# Mutating a minibinder against Mytilus dehydrogenase/reductase SDR family member 11

The starting design is a 66-residue minibinder that lays one strand alongside a strand of its target, dehydrogenase/reductase SDR family member 11 from Mytilus, and rests a helix against a neighboring target helix. All structures and outcomes here are computed rather than measured.

Target sequence: MKFFEVNVMALCLCTRESVKMMRANGVDDGHIININSLSGHRCGKAHFYSATKHAVTALTEGIRWELREINSHIKITSISPGLVKTNFAYTAVGEAAAEECYSTRQSLDPQDIANAIETVLSYPSHVQVSEMMIRPTEQVV

Starting binder: MRLRPVDPPPGSSAARVVVLVVRDGGKPRWVPFQFDEDSLDLAVDVRDLLRSSDFDVELLLVRLER

Co-folded model of the target and the binder:
Amino acid sequence: MKFFEVNVMALCLCTRESVKMMRANGVDDGHIININSLSGHRCGKAHFYSATKHAVTALTEGIRWELREINSHIKITSISPGLVKTNFAYTAVGEAAAEECYSTRQSLDPQDIANAIETVLSYPSHVQVSEMMIRPTEQVV
Amino acid sequence: MRLRPVDPPPGSSAARVVVLVVRDGGKPRWVPFQFDEDSLDLAVDVRDLLRSSDFDVELLLVRLER
Repeated sequence: MKFFEVNVMALCLCTRESVKMMRANGVDDGHIININSLSGHRCGKAHFYSATKHAVTALTEGIRWELREINSHIKITSISPGLVKTNFAYTAVGEAAAEECYSTRQSLDPQDIANAIETVLSYPSHVQVSEMMIRPTEQVV
Repeated sequence: MRLRPVDPPPGSSAARVVVLVVRDGGKPRWVPFQFDEDSLDLAVDVRDLLRSSDFDVELLLVRLER
């Protein structure tokens, strides 16, 4: 299946171009934050999706190593959330349908992702959050 | 930058990534989202929420071609 190849390659290319653009603009203290998934740390029923997210996990760590080897000060983080309730669902299918979908599953809100990003960005230059997994407190699996 | 809502072209092999560029105190921070069915939705919501917290945030749709 080509889905895996396209998505994994896209992340690699985006990360490489982001590092290149930062350094070309004199930014060597930037921060790349990959939005990953709990599926990057455990395999669920969507096996190909989980495989692509596991690749994100591995590439985040590998690229972190490479950044240090080239003496860059750019930081890289993986944020791995569980299911997130989005406004686009409410807009696309209407409030009633979206509420029915989300009422049967525990989920995070986009505000939780924004808070995670803000938290990661708040650390001083000598501290790198490498991985942050977040899920609804009551989610068993 | 301008948000452009884009459905994946049918049969396209070109990869797309939704990226947030977050500037905190003038320093750019890059938040690439891996392209999947929910990435654009989440990126838009997160952009708006970070803007409400006084971050300077731009959303990019990046086409990655060989």

Binder residues 29–33 follow target residues 29–35, with a backbone hydrogen bond between binder Trp30 and target His31. The binder helix, including Leu42, Val46, Leu49 and Leu50, covers target Pro110, Gln111, Ile113 and Ala114. Binder Val17 and Leu64 meet another target helix around Ala10. Each variant is made from, and compared with, the best design so far, called the template.

## Val31Ile/Asp41His/Leu64Arg

Binder Val31 packs against target Ile33, Asp41 grazes target Phe88, and Leu64 rests on target Ala10 and Leu13. For this binder, the three mutations are predicted to hinder binding severely. No reliable pose emerges. Arginine may suit that nonpolar patch poorly, but its effect cannot be separated from the others.

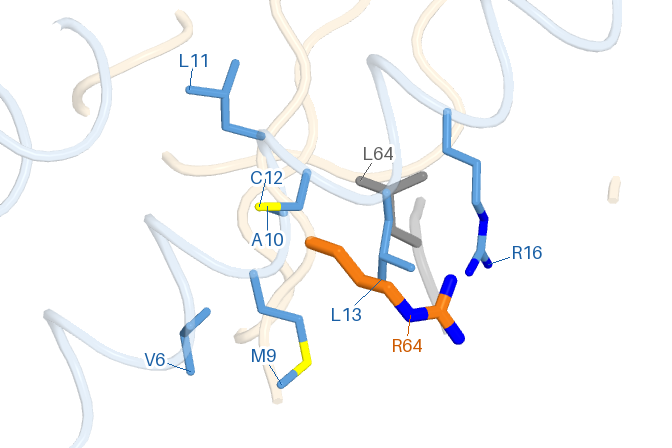
Leu64Arg near target Ala10 and Leu13, overlaid on the template's pose, with the old side chain gray, the new one orange and target residues blue. These views use one predicted model apiece and draw its polar contacts as dashes; the text follows the consensus of the predictions, so the two can differ.

## Ala15Met/Pro32Asp/Leu50Val

Binder Ala15 lightly touches target Val6, Pro32 contacts target Ile32, and Leu50 sits on target Ala114. The variant shows much poorer predicted binding. Its placement is uncertain. A charge beside target Ile32 and a shorter side chain over Ala114 are both plausible costs.

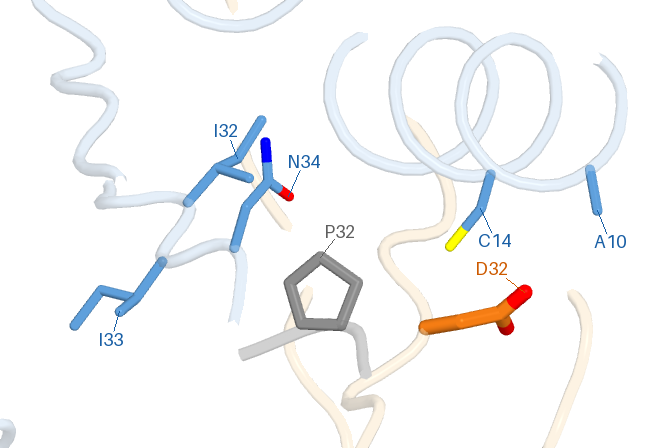
Pro32Asp near target Cys14, Ile32 and Asn34, overlaid on the template's pose.

## Arg29His/Phe33Gln/Asp41Tyr

Binder Arg29 hydrogen-bonds to the backbone of target Asp29, Phe33 packs against target Ile35, and Asp41 skims target Phe88. Bearing these substitutions, the binder is expected to bind far less strongly. The model cannot place it confidently. Altering two contacts along the paired strand may contribute, as may the bulky tyrosine.

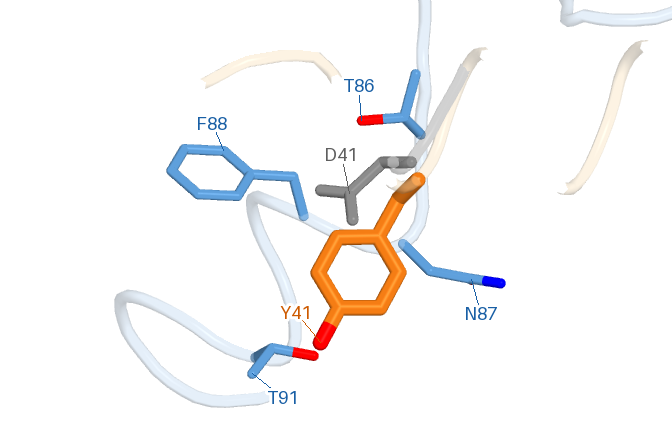
Asp41Tyr with target Thr86, Asn87, Phe88 and Thr91.

## Phe35Tyr/Asp41Ser/Leu50Lys

Binder Phe35 has no steady target contact, Asp41 is at the edge of target Phe88, and Leu50 covers target Ala114. Predicted binding, given these mutations, drops sharply. No dependable pose results. Lysine brings a charge to a nonpolar contact, a possible but unisolated cause.

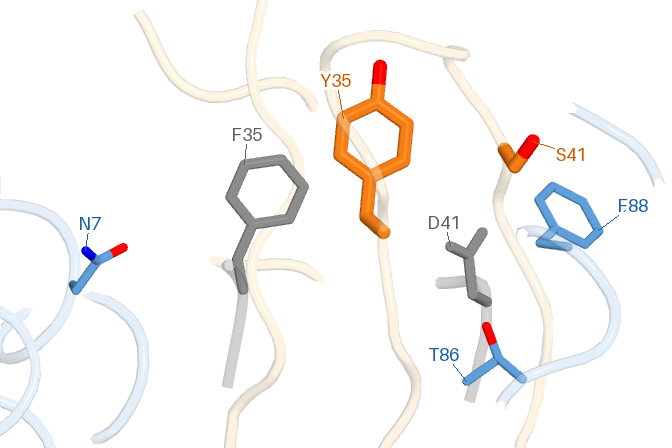
Phe35Tyr and Asp41Ser with target Asn7, Thr86 and Phe88, overlaid on the template's pose.

## Lys27Ser/Leu49Lys/Phe55Leu

Binder Lys27 brushes target Asp29, Leu49 spans target Pro110, Gln111 and Ala114, and Phe55 lies against target Glu118. Together, the mutations hinder predicted binding. Ser27 makes no steady contact, Lys49 retains only Gln111, and Leu55 scarcely reaches Glu118. Thinner packing along the target helix probably contributes.

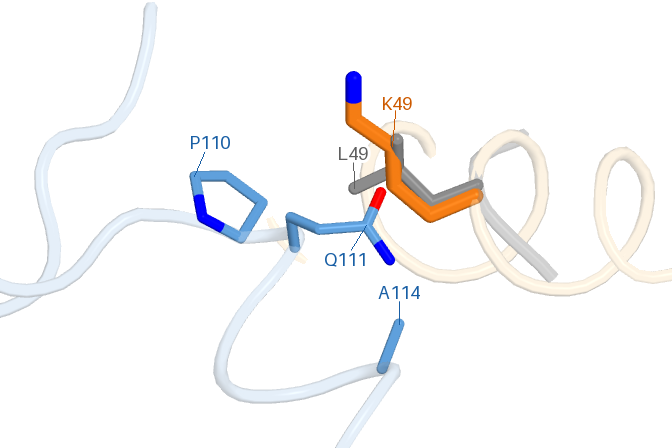
Leu49Lys with target Pro110, Gln111 and Ala114.

## Arg66Gln

Arg66, the binder's last residue, has no steady contact with the target. The Arg66Gln variant shows essentially unchanged predicted binding. Gln66 likewise stays clear of the target, which probably explains why the charge matters little. The template is retained.

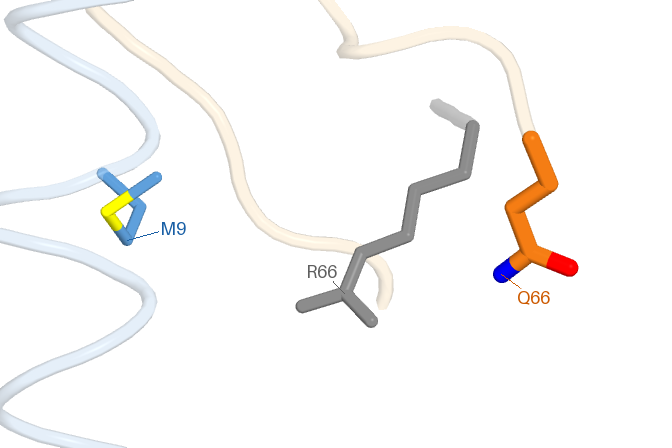
Arg66Gln with target Met9.

## Phe55Asn

Binder Phe55, in the loop after the helix, packs against target Glu118. Bearing asparagine here, the binder is predicted to bind far less strongly. It has no reliable pose. This single mutation suggests that the large ring matters, either by covering the glutamate's nonpolar stem or by supporting the binder's own fold.

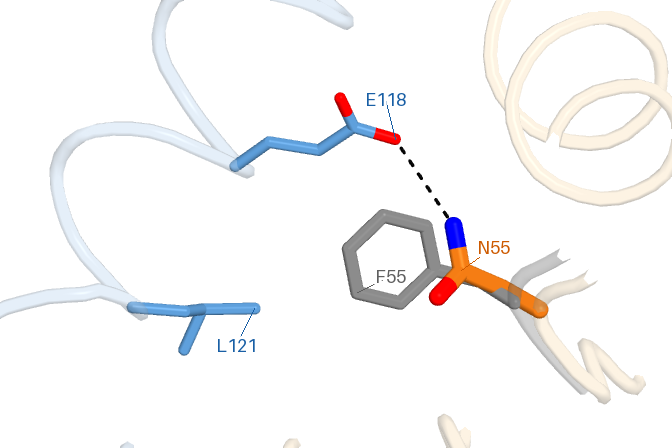
Phe55Asn with target Glu118 and Leu121.

## Val31Glu/Asp36His

Binder Val31 contacts target Ile33, and Asp36 forms a salt bridge with target Lys53. Modelled binding, given both mutations, falls steeply. The complex is not confidently placed. Glutamate sets a charge against a hydrophobic strand and histidine removes the salt bridge's acid, so either could be responsible.

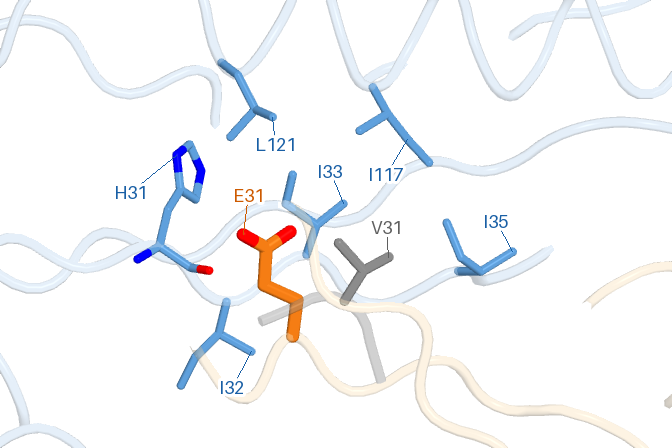
Val31Glu near target Ile33, Ile35, Ile117 and Leu121, overlaid on the template's pose.

## Asp36Ser/Leu42Phe/Ser53Trp

Binder Asp36 pairs with target Lys53, Leu42 rests on target Pro110, and Ser53 just reaches target Glu118. For this binder, the combination is predicted to hinder binding. The pose is uncertain, leaving loss of the salt bridge and crowding by two aromatic rings as possible explanations.

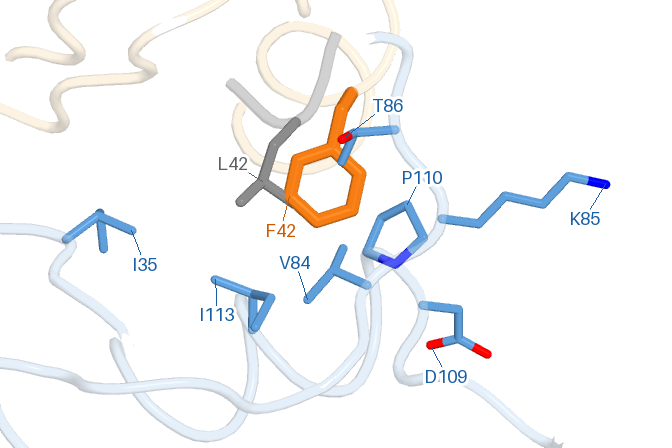
Leu42Phe with target Ile35, Val84, Thr86, Pro110 and Ile113.

## Asp41Ala

Asp41, on the binder helix, makes only glancing contact with target Phe88. The Asp41Ala variant shows better predicted binding and becomes the template.

Ala41 packs against Phe88. Elsewhere, binder Pro32 gains contacts with target Leu11 and Asn34, and binder Gln34 hydrogen-bonds to target Lys53. A small, helix-favoring methyl group probably suits the aromatic ring better than a carboxylate and lets the binder settle closer. The earlier histidine, tyrosine and serine at this position all came with other mutations, so their own effects remain unknown.

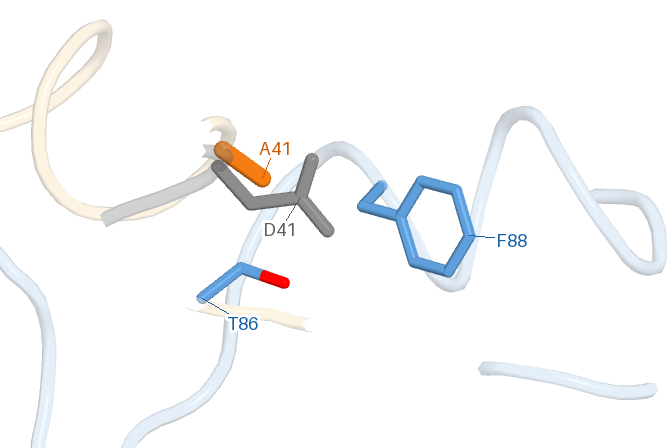
Asp41Ala with target Thr86 and Phe88.

## Pro32Glu

Binder Pro32 now contacts target Leu11, Ile32 and Asn34 and shares a backbone hydrogen bond with target Ile35. Bearing Pro32Glu, the binder is expected to bind less strongly.

The pose shifts. Glu32 hydrogen-bonds to target Ser18, touches Met22, and pairs its backbone with His31 and Ile33. Binder Trp30 leaves target Ser18 for Asn25 and Val27, and binder Lys27 loses its salt bridge to target Asp29. The strand seems to slide into a less favorable register, which proline may help prevent in this template.

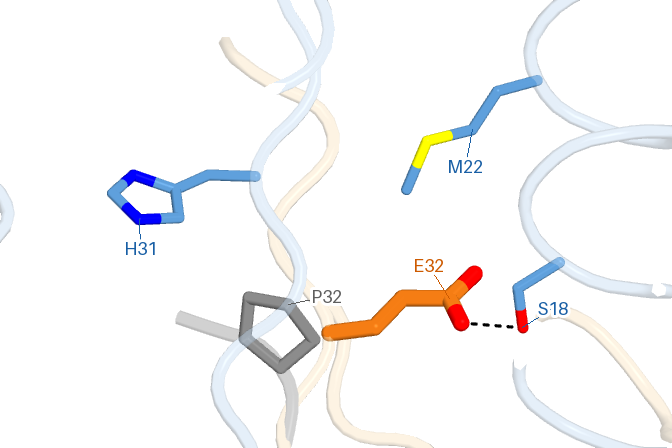
Pro32Glu with target Ser18, Met22 and His31, the old binder overlaid on the new pose.

## Gly11Gln/Leu64Ala

Binder Gly11 has no steady target contact, while Leu64 packs against target Ala10, Leu13 and Cys14. Predicted binding, given the pair, drops. Neither new residue keeps a steady contact. Alanine is probably too short to cover the hydrophobic patch, although an effect of Gln11 on the binder's loop cannot be excluded.

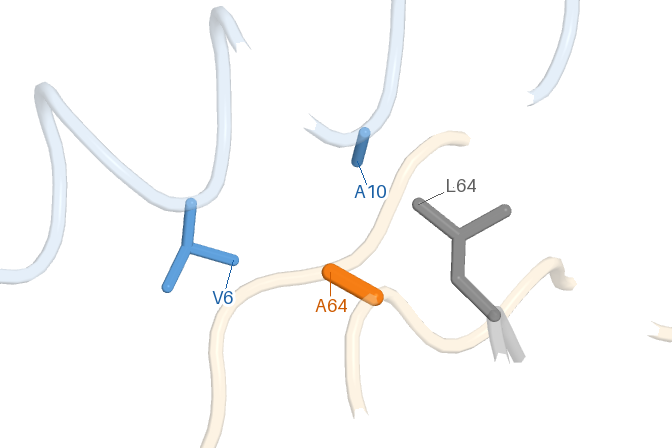
Leu64Ala with target Val6 and Ala10, the old binder overlaid on the new pose.

## Phe33Leu

Binder Phe33 packs against target Ile35 in the paired strands. For this binder, Phe33Leu greatly hinders predicted binding. No trustworthy pose remains. Leucine is also hydrophobic, so this template appears to depend on the size or shape of the ring.

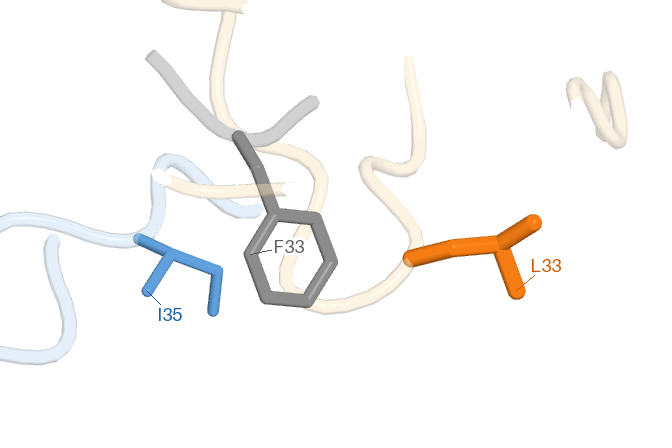
Phe33Leu with target Ile35, overlaid on the template's pose.

## Phe35Tyr/Ser53Arg

In the current template, binder Phe35 grazes target Asn7, and Ser53 has no steady contact. The variant shows better predicted binding, and both mutations are carried forward.

Tyr35 still only grazes Asn7, whereas Arg53 hydrogen-bonds to target Asn115 and forms a salt bridge with Glu118. Binder Leu50 loses a contact with target Ile117. Arginine's reach and positive charge offer the likeliest explanation, though neither mutation is tested alone.

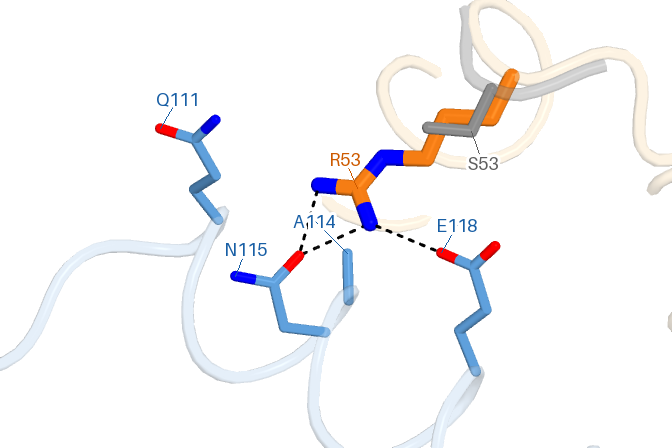
Ser53Arg with target Gln111, Ala114, Asn115 and Glu118.

## Gly11Asp/Trp30Val/Asp45Glu

Binder Gly11 makes no steady contact. Trp30 lies on target Ser18, Met21 and Met22, with backbone hydrogen bonds to His31 and Ile33, and Asp45 touches target Pro110. Bearing all three substitutions, the binder is predicted to bind more strongly and becomes the template.

Asp11 stays off the interface. Val30 keeps Met22 and both backbone bonds, while binder Pro28 gains packing against target Val27 and a backbone bond with His31. Glu45 keeps Pro110 and adds a hydrogen bond to the backbone of target Asn87. Strand-favoring valine may allow closer pairing, and glutamate reaches farther than aspartate, but the credit cannot be divided.

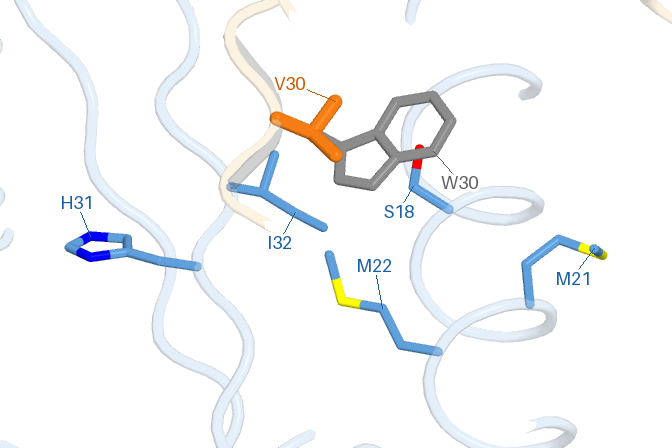
Trp30Val with target Ser18, Met21, Met22, His31 and Ile32.

## Val19Pro/Ala41Met

Binder Val19, within a strand, lightly touches target Cys14, and Ala41 packs against target Phe88. Computed binding, given these mutations, drops sharply. The binder has no dependable placement. Proline lacks a backbone hydrogen-bond donor and may disrupt the binder's sheet, while methionine may crowd Phe88.

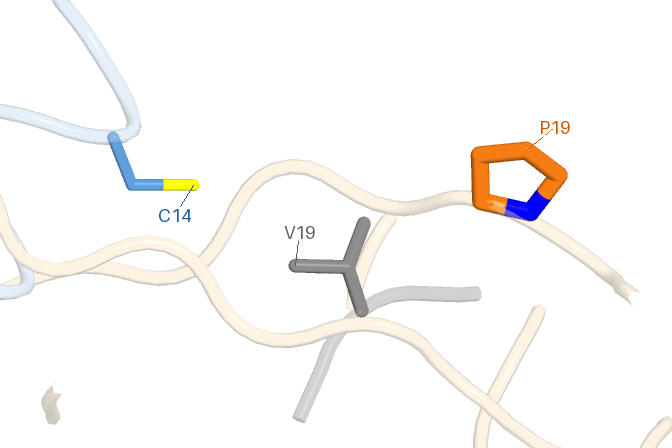
Val19Pro with target Cys14, overlaid on the template's pose.

## Pro32Glu/Phe33Leu/Asp38Glu

Binder Pro32 contacts target Leu11, Ile32 and Asn34, Phe33 meets target Ile35, and Asp38 touches target Phe88. For this binder, the combination is predicted to be roughly binding-neutral, and the template is retained.

Glu32 packs against target Cys14 and Thr15, hydrogen-bonds to Thr15 and Ser18, and pairs its backbone with Ile33 and Ile35. Leu33 and Glu38 keep their predecessors' partners. Binder Arg16 and Val31 gain contacts with target Ala10 and Ile117, respectively, while Pro28 loses its backbone bond to target His31.

Pro32Glu and Phe33Leu each weakened predicted binding in an earlier template, so their costs depend on context. The intervening mutations may hold the strand more securely, or these three may compensate for one another; the contacts do not settle which.

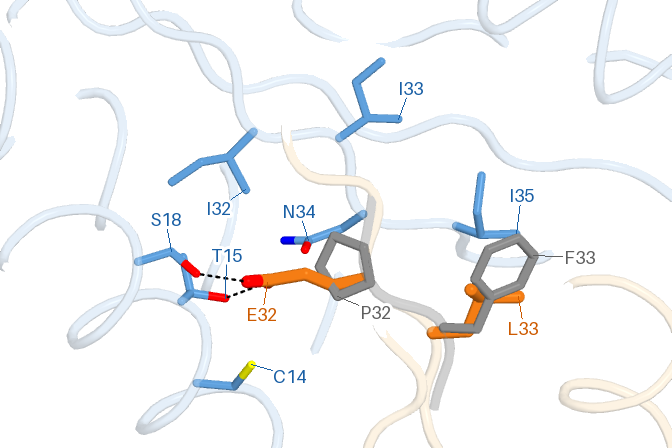
Pro32Glu and Phe33Leu with target Cys14, Thr15, Ser18 and Ile32 through Ile35.

## The resulting design

The best design is Gly11Asp/Trp30Val/Phe35Tyr/Asp41Ala/Asp45Glu/Ser53Arg. It has a confidently modelled interface and far better predicted binding than the start.

Final binder: MRLRPVDPPPDSSAARVVVLVVRDGGKPRVVPFQYDEDSLALAVEVRDLLRSRDFDVELLLVRLER

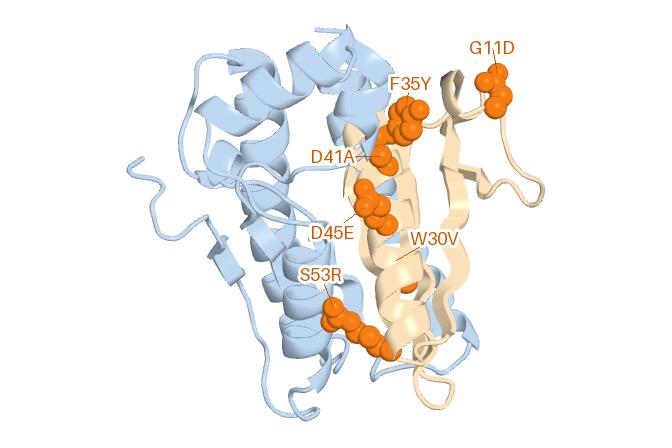
The final complex, with the target pale blue, the binder pale orange and side chains that differ from the start as orange spheres.

## What the target favors

The predictions favor a binder strand that pairs its backbone with target His31, Ile33 and Ile35. Nonpolar residues suit binder positions 30–33: valine suffices against target Met22, and Val31 and Phe33 cover the isoleucines. Pro32 and Phe33 are the safer choices, although one later variant tolerates replacing both.

On the binder helix, the predictions favor small, nonpolar Ala41 against target Phe88, and aliphatic residues at 42, 46, 49 and 50 over the target surface from Pro110 to Ala114. Binder Phe55 is best kept large against target Glu118, and Val17 and Leu64 supply hydrophobic cover around target Ala10.

Long polar side chains appear to suit the margins, with binder Arg53 reaching target Asn115 and Glu118, Glu45 the backbone of target Asn87, and Gln34 target Lys53.

The clearest things to avoid are aspartate at binder position 41 and a small polar residue at 55. Evidence from combined mutations also argues, less firmly, against charges at 31, 49, 50 and 64, shortening Leu64, and proline at 19.